Designing an antibody Fv against a Kitasatospora DUF4873 domain-containing protein

Target, a DUF4873 domain-containing protein from Kitasatospora: MSSYHGTATVIASGVAISVEADLHAEHPADGLASWRGTIRADPKTSGHADPDTDFWQVPGNRWGKLRLPEGREADFVTTGHAAGALQMEIKGNGSEPF

Starting Fv, with the heavy and light chains each numbered sequentially: VH: QVQLQQSGPELVRPGASVKMSCKASGYTFTSYDMHWVKQRPGQALEWIGMIYPGLGIATLNQKFRGKATLNVDKSSNTAYMQLSSLTSEDSAVYYCARSDYGLDYWGQGTTLTVSS VL: DIQMTQSPASLSASVGETVTITCRASENIELFLTWYQQKQGKSPQLLVYNENKLAEGVPSRFSGSGSGTQFSLKINSLQPEDFGGYFCQHRTVDSSTFGGGTKLEVK

The predicted pose of the binder on its target:
Amino acid sequence: MSSYHGTATVIASGVAISVEADLHAEHPADGLASWRGTIRADPKTSGHADPDTDFWQVPGNRWGKLRLPEGREADFVTTGHAAGALQMEIKGNGSEPF
Amino acid sequence: QVQLQQSGPELVRPGASVKMSCKASGYTFTSYDMHWVKQRPGQALEWIGMIYPGLGIATLNQKFRGKATLNVDKSSNTAYMQLSSLTSEDSAVYYCARSDYGLDYWGQGTTLTVSS
Amino acid sequence: DIQMTQSPASLSASVGETVTITCRASENIELFLTWYQQKQGKSPQLLVYNENKLAEGVPSRFSGSGSGTQFSLKINSLQPEDFGGYFCQHRTVDSSTFGGGTKLEVK
Repeated sequence: MSSYHGTATVIASGVAISVEADLHAEHPADGLASWRGTIRADPKTSGHADPDTDFWQVPGNRWGKLRLPEGREADFVTTGHAAGALQMEIKGNGSEPF
Repeated sequence: QVQLQQSGPELVRPGASVKMSCKASGYTFTSYDMHWVKQRPGQALEWIGMIYPGLGIATLNQKFRGKATLNVDKSSNTAYMQLSSLTSEDSAVYYCARSDYGLDYWGQGTTLTVSS
Repeated sequence: DIQMTQSPASLSASVGETVTITCRASENIELFLTWYQQKQGKSPQLLVYNENKLAEGVPSRFSGSGSGTQFSLKINSLQPEDFGGYFCQHRTVDSSTFGGGTKLEVK
């Protein structure tokens, strides 16, 4: 099973931020591939003064694109996020980008 | 209570431009993408694009590049769509809709009639 | 681009019957599939998001199911207010595609 632990970029609504990602792939024998895990803010890039554009403070940030350092990317949806938390659970469908 | 109030019906000539509005209330306007959707009579919904009001950044369906322009006014909580170079194919109802996990609140629609 | 095929295009049924509407995608769209209802002359209304989560206020006789590339909307024990149009939607971060729609009419 593939996993990824390291930095990544989240792109949502035209905002790009650096995150720390802990992800794993799921390849069930009789189902389709998917991937899931957690993204966390870098303390240096979180808690911005502008709440309208701070990714972690915007309640409608349900959707994003995850880009890995080598340039592969995939779309995800959040599966768990308390508003303002500097961590969220995410899931993507299909082949993992890692 | 979330509400999206769209501007009234438009009757315009071919070749003109039209600007329609979608005024949001009952939620933080800058925190949710606003989508625009076209529907010709008796036909399926067609996605035009979306705009993030926090930064004014728009993403358009390639089919509507050059046809539609999306803008917002944060001070009035209003999203705008302009359609240019109008033809009879642009006659439709146009909806704005707020995005969460899905398009959870829709405006009432603006009917555009392009008559020769 | 994702292709969305919705079937049937139209369907006749009686109050009390159970019906199923199907949406097929050209690729895996699990968690990215949404269903809407649109009554004649009205705006669409969200029914189901992430293929099987009911939107607020939607009666439990509606259910979404499926995974991967094939999804269904099931309406148990049709009520008079359930007749109208139904659309599926696939969405990504920067694009969206609607299915062709299903008209559900009273028999």

No binding experiment lies behind what follows; the structures and outcomes alike were computed.

Trial 1. The heavy Y52T mutation, in CDR-H2, sharply decreased predicted affinity. In the starting design, heavy Tyr52 lay against target Ser13 and formed a hydrogen bond to the backbone of target Asp52. The variant could not be placed on the target with confidence, so its contacts were unknown. Threonine keeps a hydroxyl but is much shorter, and it probably could not replace either the ring or its reach. The starting design remained the parent sequence, on which the next mutation was made.

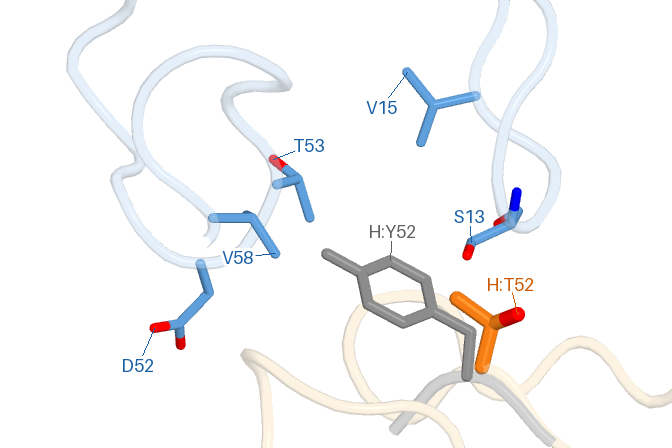
Heavy Y52T laid onto the parent's pose near target Ser13 and Asp52, with the old side chain gray, the new one orange and target residues blue. The close-ups each come from a single predicted structure, whose polar contacts are dashed; the text goes by what most predictions agree on, which may be fewer bonds.

Trial 2. Predicted affinity was about the same after heavy S31F, in CDR-H1. Heavy Ser31 touched target Pro59 and shared a backbone hydrogen bond with target Gly60. Phenylalanine preserved both and also reached target Val58. Elsewhere, light Leu31 gained contact with target Asn93, while light Asn28 lost its contacts with target Leu32, Ala33 and Asn93. The added hydrophobic surface brought no net benefit, and serine stayed.

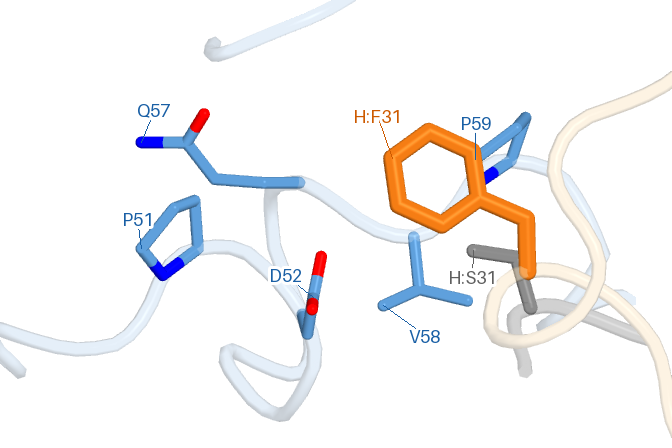
Heavy S31F beside target Val58 and Pro59.

Trial 3. Light T92A, in CDR-L3, left predicted affinity essentially unchanged. Threonine only grazed target Asp75, and alanine did the same. The threonine's hydroxyl and methyl groups therefore seemed to contribute little in this parent sequence. The mutation was not kept.

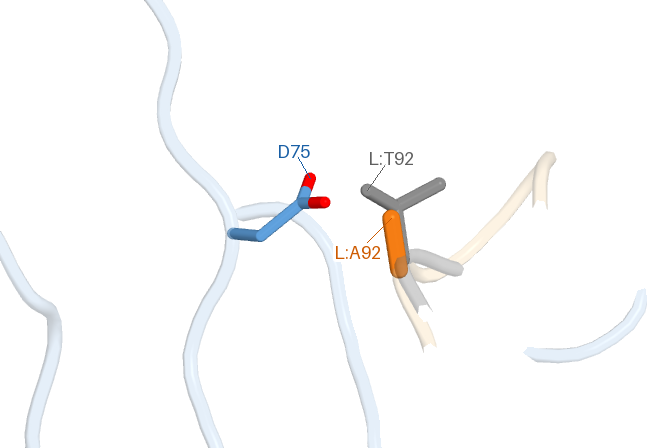
Light T92A next to target Asp75.

Trial 4. With light R91Y, also in CDR-L3, predicted affinity decreased. Both arginine and tyrosine rested against target Trp63. The backbone of light Thr92 gained a hydrogen bond to that tryptophan, but the backbone of heavy Asp100 lost one. Heavy Tyr101 also parted from target Val77, and light Asn28 from target Leu32. Arginine can lay its positive charge against an aromatic ring, which may have suited this spot better than a rigid, neutral tyrosine. Arginine was retained.

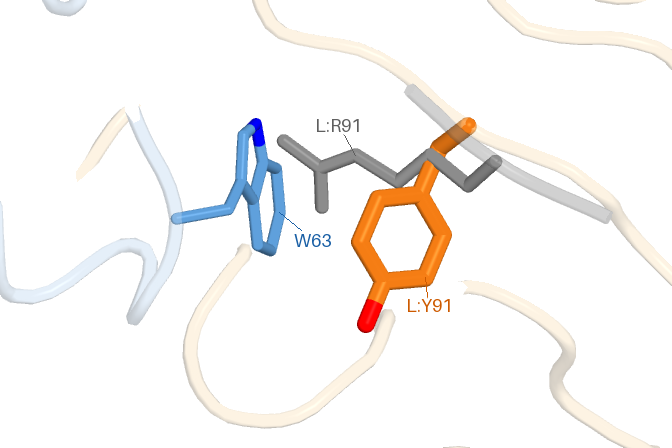
Light R91Y with target Trp63.

Trial 5. Light K53E, in CDR-L2, increased predicted affinity. Neither lysine nor glutamate made a steady contact with the target. Light Asn28 lost its contacts with target Leu32, Ala33 and Asn93, but that had also happened in trial 2 without any gain, so the contacts did not explain the result. Reversing a charge can act at a distance or alter a loop's preferred shape, though either explanation would be a guess here. This variant became the parent sequence.

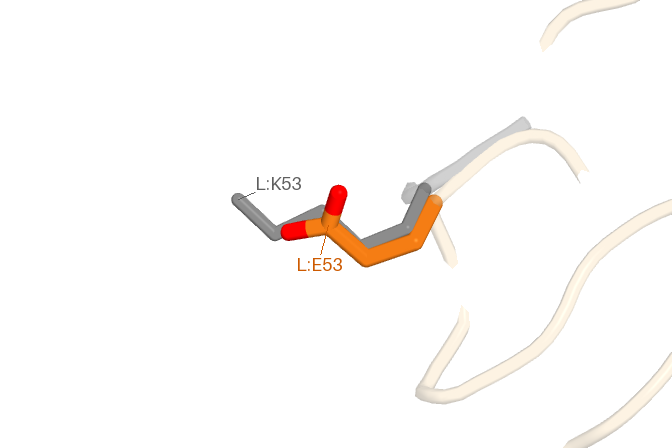
Light K53E, with no target residue near enough to be drawn.

Trial 6. The light V93A mutation, in CDR-L3, brought an increase in predicted affinity. Valine had touched target Ala12, Trp63, Gly64 and Lys65, whereas alanine touched only Trp63 and Gly64. Next door, light Asp94 regained a salt bridge with target Lys65 that had been present in the starting design. Removing the branched side chain may have given this charged pair room to meet, an example of how a smaller residue could help its neighbor. The mutation was carried forward alongside light K53E.

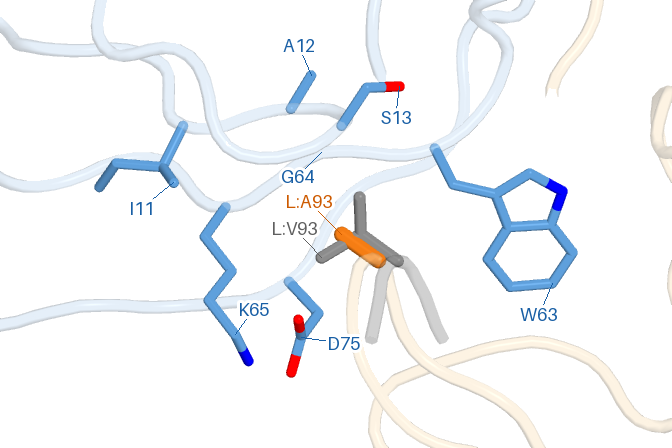
Light V93A among target Ala12, Trp63, Gly64 and Lys65.

Trial 7. Heavy S31K made no appreciable difference to predicted affinity. Lysine kept serine's contact with target Pro59 and the backbone hydrogen bond with target Gly60. It added packing against target Val58 and hydrogen bonds to the backbone of target Pro51 and Gln57. Such bonds may barely repay the cost of stripping water from a flexible side chain and holding it still. Together with trial 2, this suggested that side-chain identity mattered little here. The parent sequence kept serine.

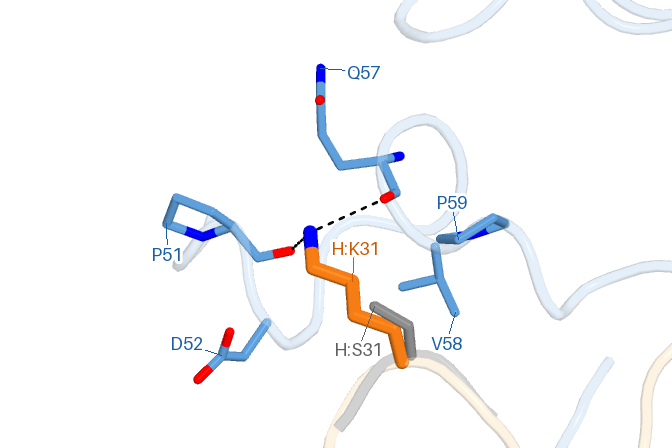
Heavy S31K near target Pro51, Gln57, Val58 and Pro59.

Trial 8. Predicted affinity decreased with heavy Y101D, in CDR-H3. In the parent sequence, heavy Tyr101 packed against target Arg62 and Val77 and hydrogen-bonded to both the side chain and backbone of target Thr78, while its own backbone bonded to target Trp63. Aspartate exchanged all this for a salt bridge with target Arg62, and heavy Asp100 lost its own bridge and packing with that arginine. Among other shifts, heavy Tyr52 traded target Val15 for Val58. The new charge apparently just took over a neighbor's partner, at the cost of the tyrosine's contacts. The mutation was dropped.

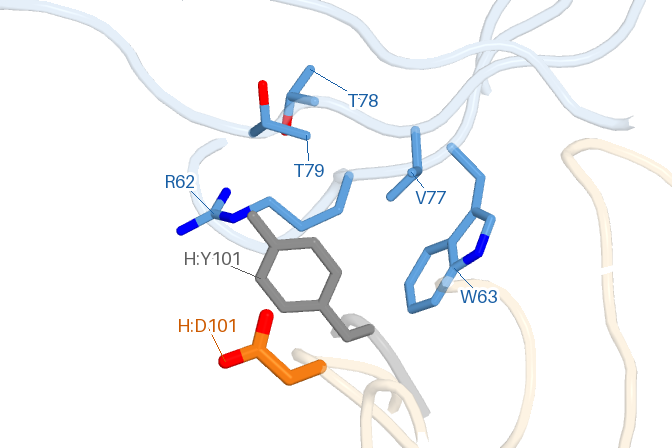
Heavy Y101D facing target Arg62, Trp63, Val77 and Thr78.

Trial 9. After heavy I57L, in CDR-H2, predicted affinity held roughly steady. Isoleucine and leucine each sat against target Gly14. The two are alike in size and hydrophobicity, and a glycine presumably offered little shape to tell their branching apart. Isoleucine stayed in place.

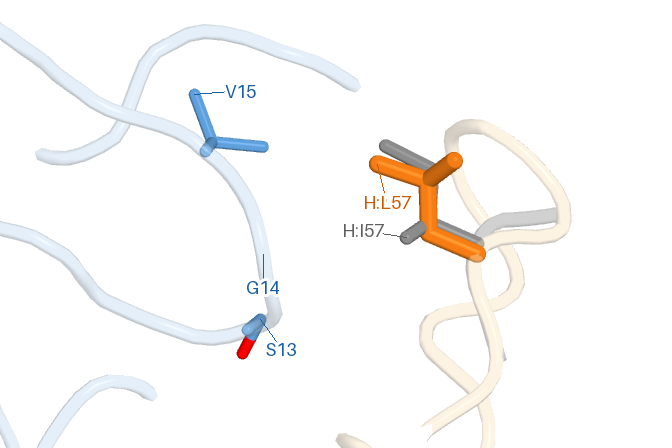
Heavy I57L beside target Ser13, Gly14 and Val15.

Trial 10. Light R91G caused a large decrease in predicted affinity. Where arginine had pressed against target Trp63, glycine hardly reached it. The heavy chain was affected too: heavy Ser31 lost its contacts with target Pro59 and Gly60, and heavy Asp100 lost its backbone hydrogen bond to target Trp63. This suggested that light Arg91 helped position the whole Fv as well as covering the tryptophan. The parent sequence was unchanged.

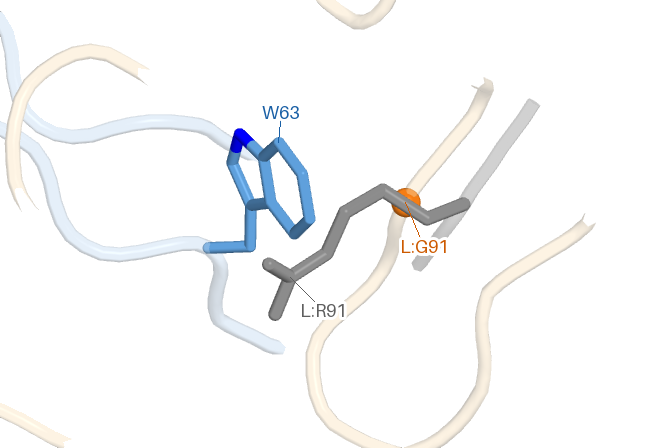
Light R91G next to target Trp63.

Trial 11. Heavy Y101W decreased predicted affinity. Tryptophan still packed against target Arg62 and Val77, but the hydrogen bonds to target Thr78 and the backbone bond to target Trp63 were gone. Aromatic bulk alone thus appeared insufficient, and tyrosine's particular shape and hydroxyl probably mattered. Tyrosine was kept.

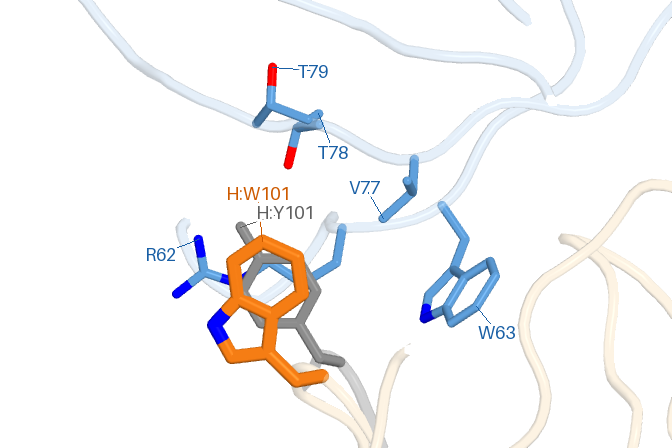
Heavy Y101W with target Arg62, Trp63, Val77 and Thr78.

Trial 12. On making light D94G, in CDR-L3, predicted affinity decreased steeply. Aspartate had lain against target Lys65 and formed a salt bridge with it, while glycine had no stable target contact. Light Ala93 also came away from target Trp63, and heavy Tyr101 lost a hydrogen bond to target Thr78. Losing the charge pair was a likely cause, in line with trial 6, although glycine may also have loosened the loop. The mutation was discarded.

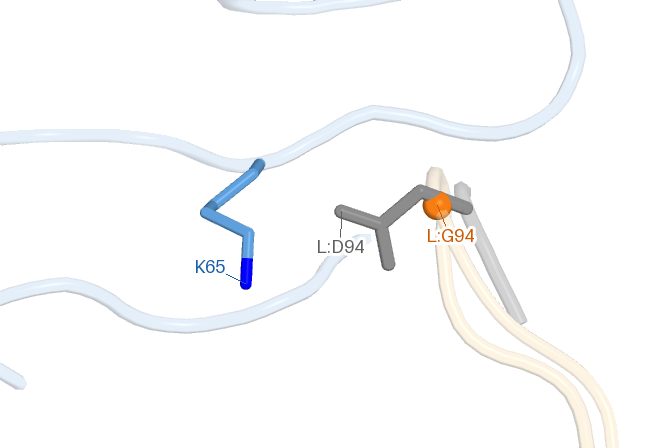
Light D94G beside target Lys65.

Trial 13. The heavy Y101R mutation led to a decrease in predicted affinity. Arginine made none of the tyrosine's contacts and touched target Asn61 instead, perhaps pushed aside by the like charge of target Arg62. Heavy Ser31 and Tyr32 also lost their contacts with target Gly60, and heavy Tyr52 its hydrogen bond to target Asp52. Acidic, aromatic and basic replacements had all given up the bonds to target Trp63 and Thr78, which pointed to those bonds as part of tyrosine's advantage. It remained in the parent sequence.

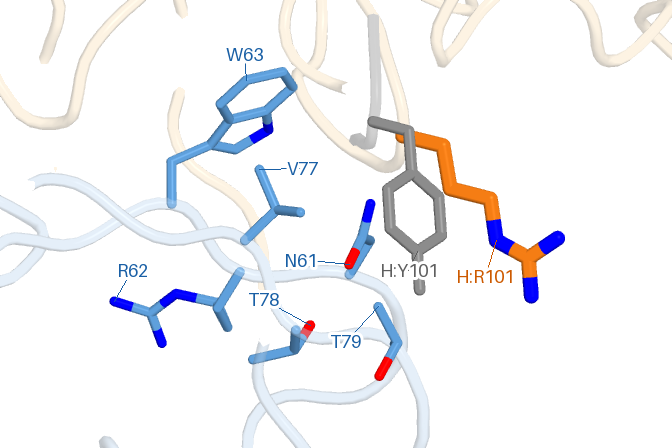
Heavy Y101R near target Asn61, Arg62, Val77 and Thr78.

Trial 14. Light R91Y, now made in the parent sequence carrying light K53E and V93A, greatly decreased predicted affinity. Tyrosine again took arginine's place against target Trp63. However, heavy Asp100 and Tyr101 both lost their backbone hydrogen bonds to that tryptophan, and heavy Asp100 no longer packed against target Arg62. Every replacement of light Arg91 had broken the backbone bond from heavy Asp100, so the arginine plausibly helped seat CDR-H3. The mutation was not adopted.

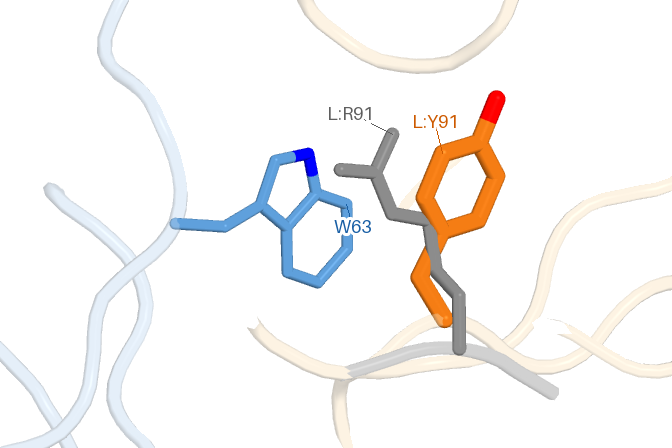
Light R91Y in the later parent sequence, with target Trp63.

Trial 15. A large decrease in predicted affinity followed light T92Y. In this parent sequence, threonine packed against target Asp75, and tyrosine did so too. The backbone of light Ala93 gained a hydrogen bond to that aspartate, but heavy Asp100 lost its packing with target Arg62, and heavy Tyr101 lost its contacts with target Trp63 and Val77. Since alanine had been tolerated earlier, the likely problem was bulk that shifted the target away from CDR-H3. Threonine stayed.

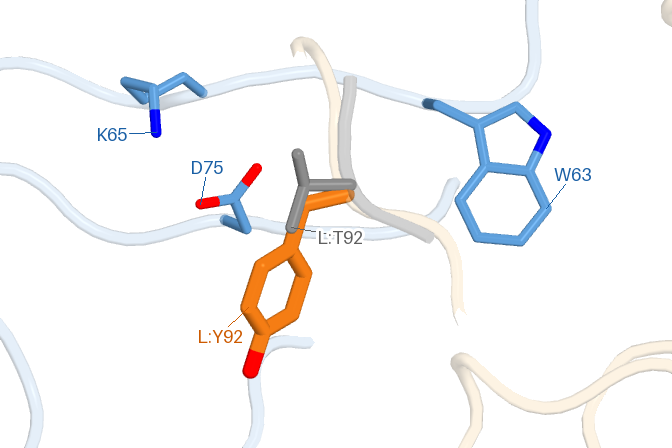
Light T92Y among target Trp63, Lys65 and Asp75.

Trial 16. Light F32L, in CDR-L1, decreased predicted affinity. Phenylalanine had rested on target Val77, while leucine touched target Trp63 and Asn93 as well. At the same time, heavy Tyr101 lost its backbone hydrogen bond to target Trp63 and a bond to target Thr78. The flat ring may have supported a fit that was worth more than leucine's extra contacts. The mutation was not carried forward.

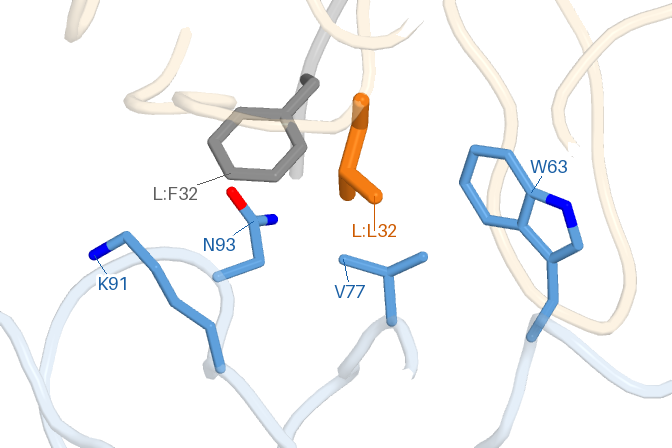
Light F32L near target Trp63, Val77 and Asn93.

The best design overall came from trial 6 and carried light K53E and V93A. Its predicted affinity was far higher than that of the starting design, and its interface was modelled with moderate confidence.

Final Fv: VH: QVQLQQSGPELVRPGASVKMSCKASGYTFTSYDMHWVKQRPGQALEWIGMIYPGLGIATLNQKFRGKATLNVDKSSNTAYMQLSSLTSEDSAVYYCARSDYGLDYWGQGTTLTVSS VL: DIQMTQSPASLSASVGETVTITCRASENIELFLTWYQQKQGKSPQLLVYNENELAEGVPSRFSGSGSGTQFSLKINSLQPEDFGGYFCQHRTADSSTFGGGTKLEVK

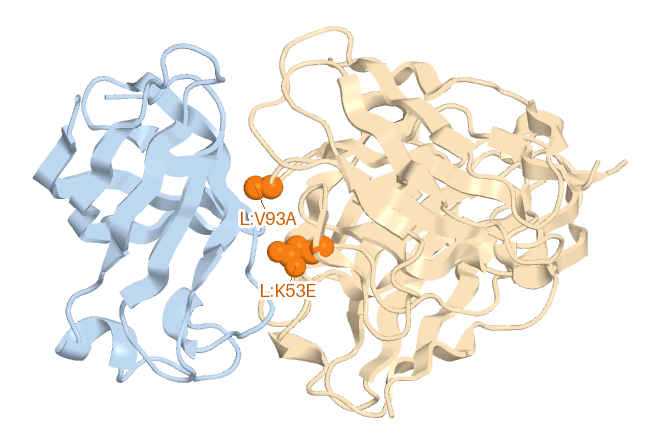
The final complex, with the target pale blue, the binder pale orange and the side chains changed by light K53E and V93A as orange spheres.

For this target, the predictions favored a binder that held the stretch from target Arg62 to Lys65 and the nearby strand bearing Val77 and Thr78. On the heavy chain, that meant tyrosine at 101 for both packing and hydrogen bonding, and tyrosine at 52 reaching target Ser13 and Asp52. Heavy Asp100 supplied the acidic partner for target Arg62, though it was never mutated itself. On the light chain, the predictions favored arginine at 91 against target Trp63, a small residue at 93, aspartate at 94 for target Lys65, and an aromatic ring at 32 on target Val77. Glutamate was preferred to lysine at light 53, for reasons the contacts did not reveal.

Heavy 31 and 57 tolerated the replacements tried but gained nothing from them. The changes the predictions argued against were bulk at light 92, glycine at light 91 or 94, shortening heavy Tyr52, and new local contacts that came at the expense of the hydrogen bonds from CDR-H3 to target Trp63 and Thr78.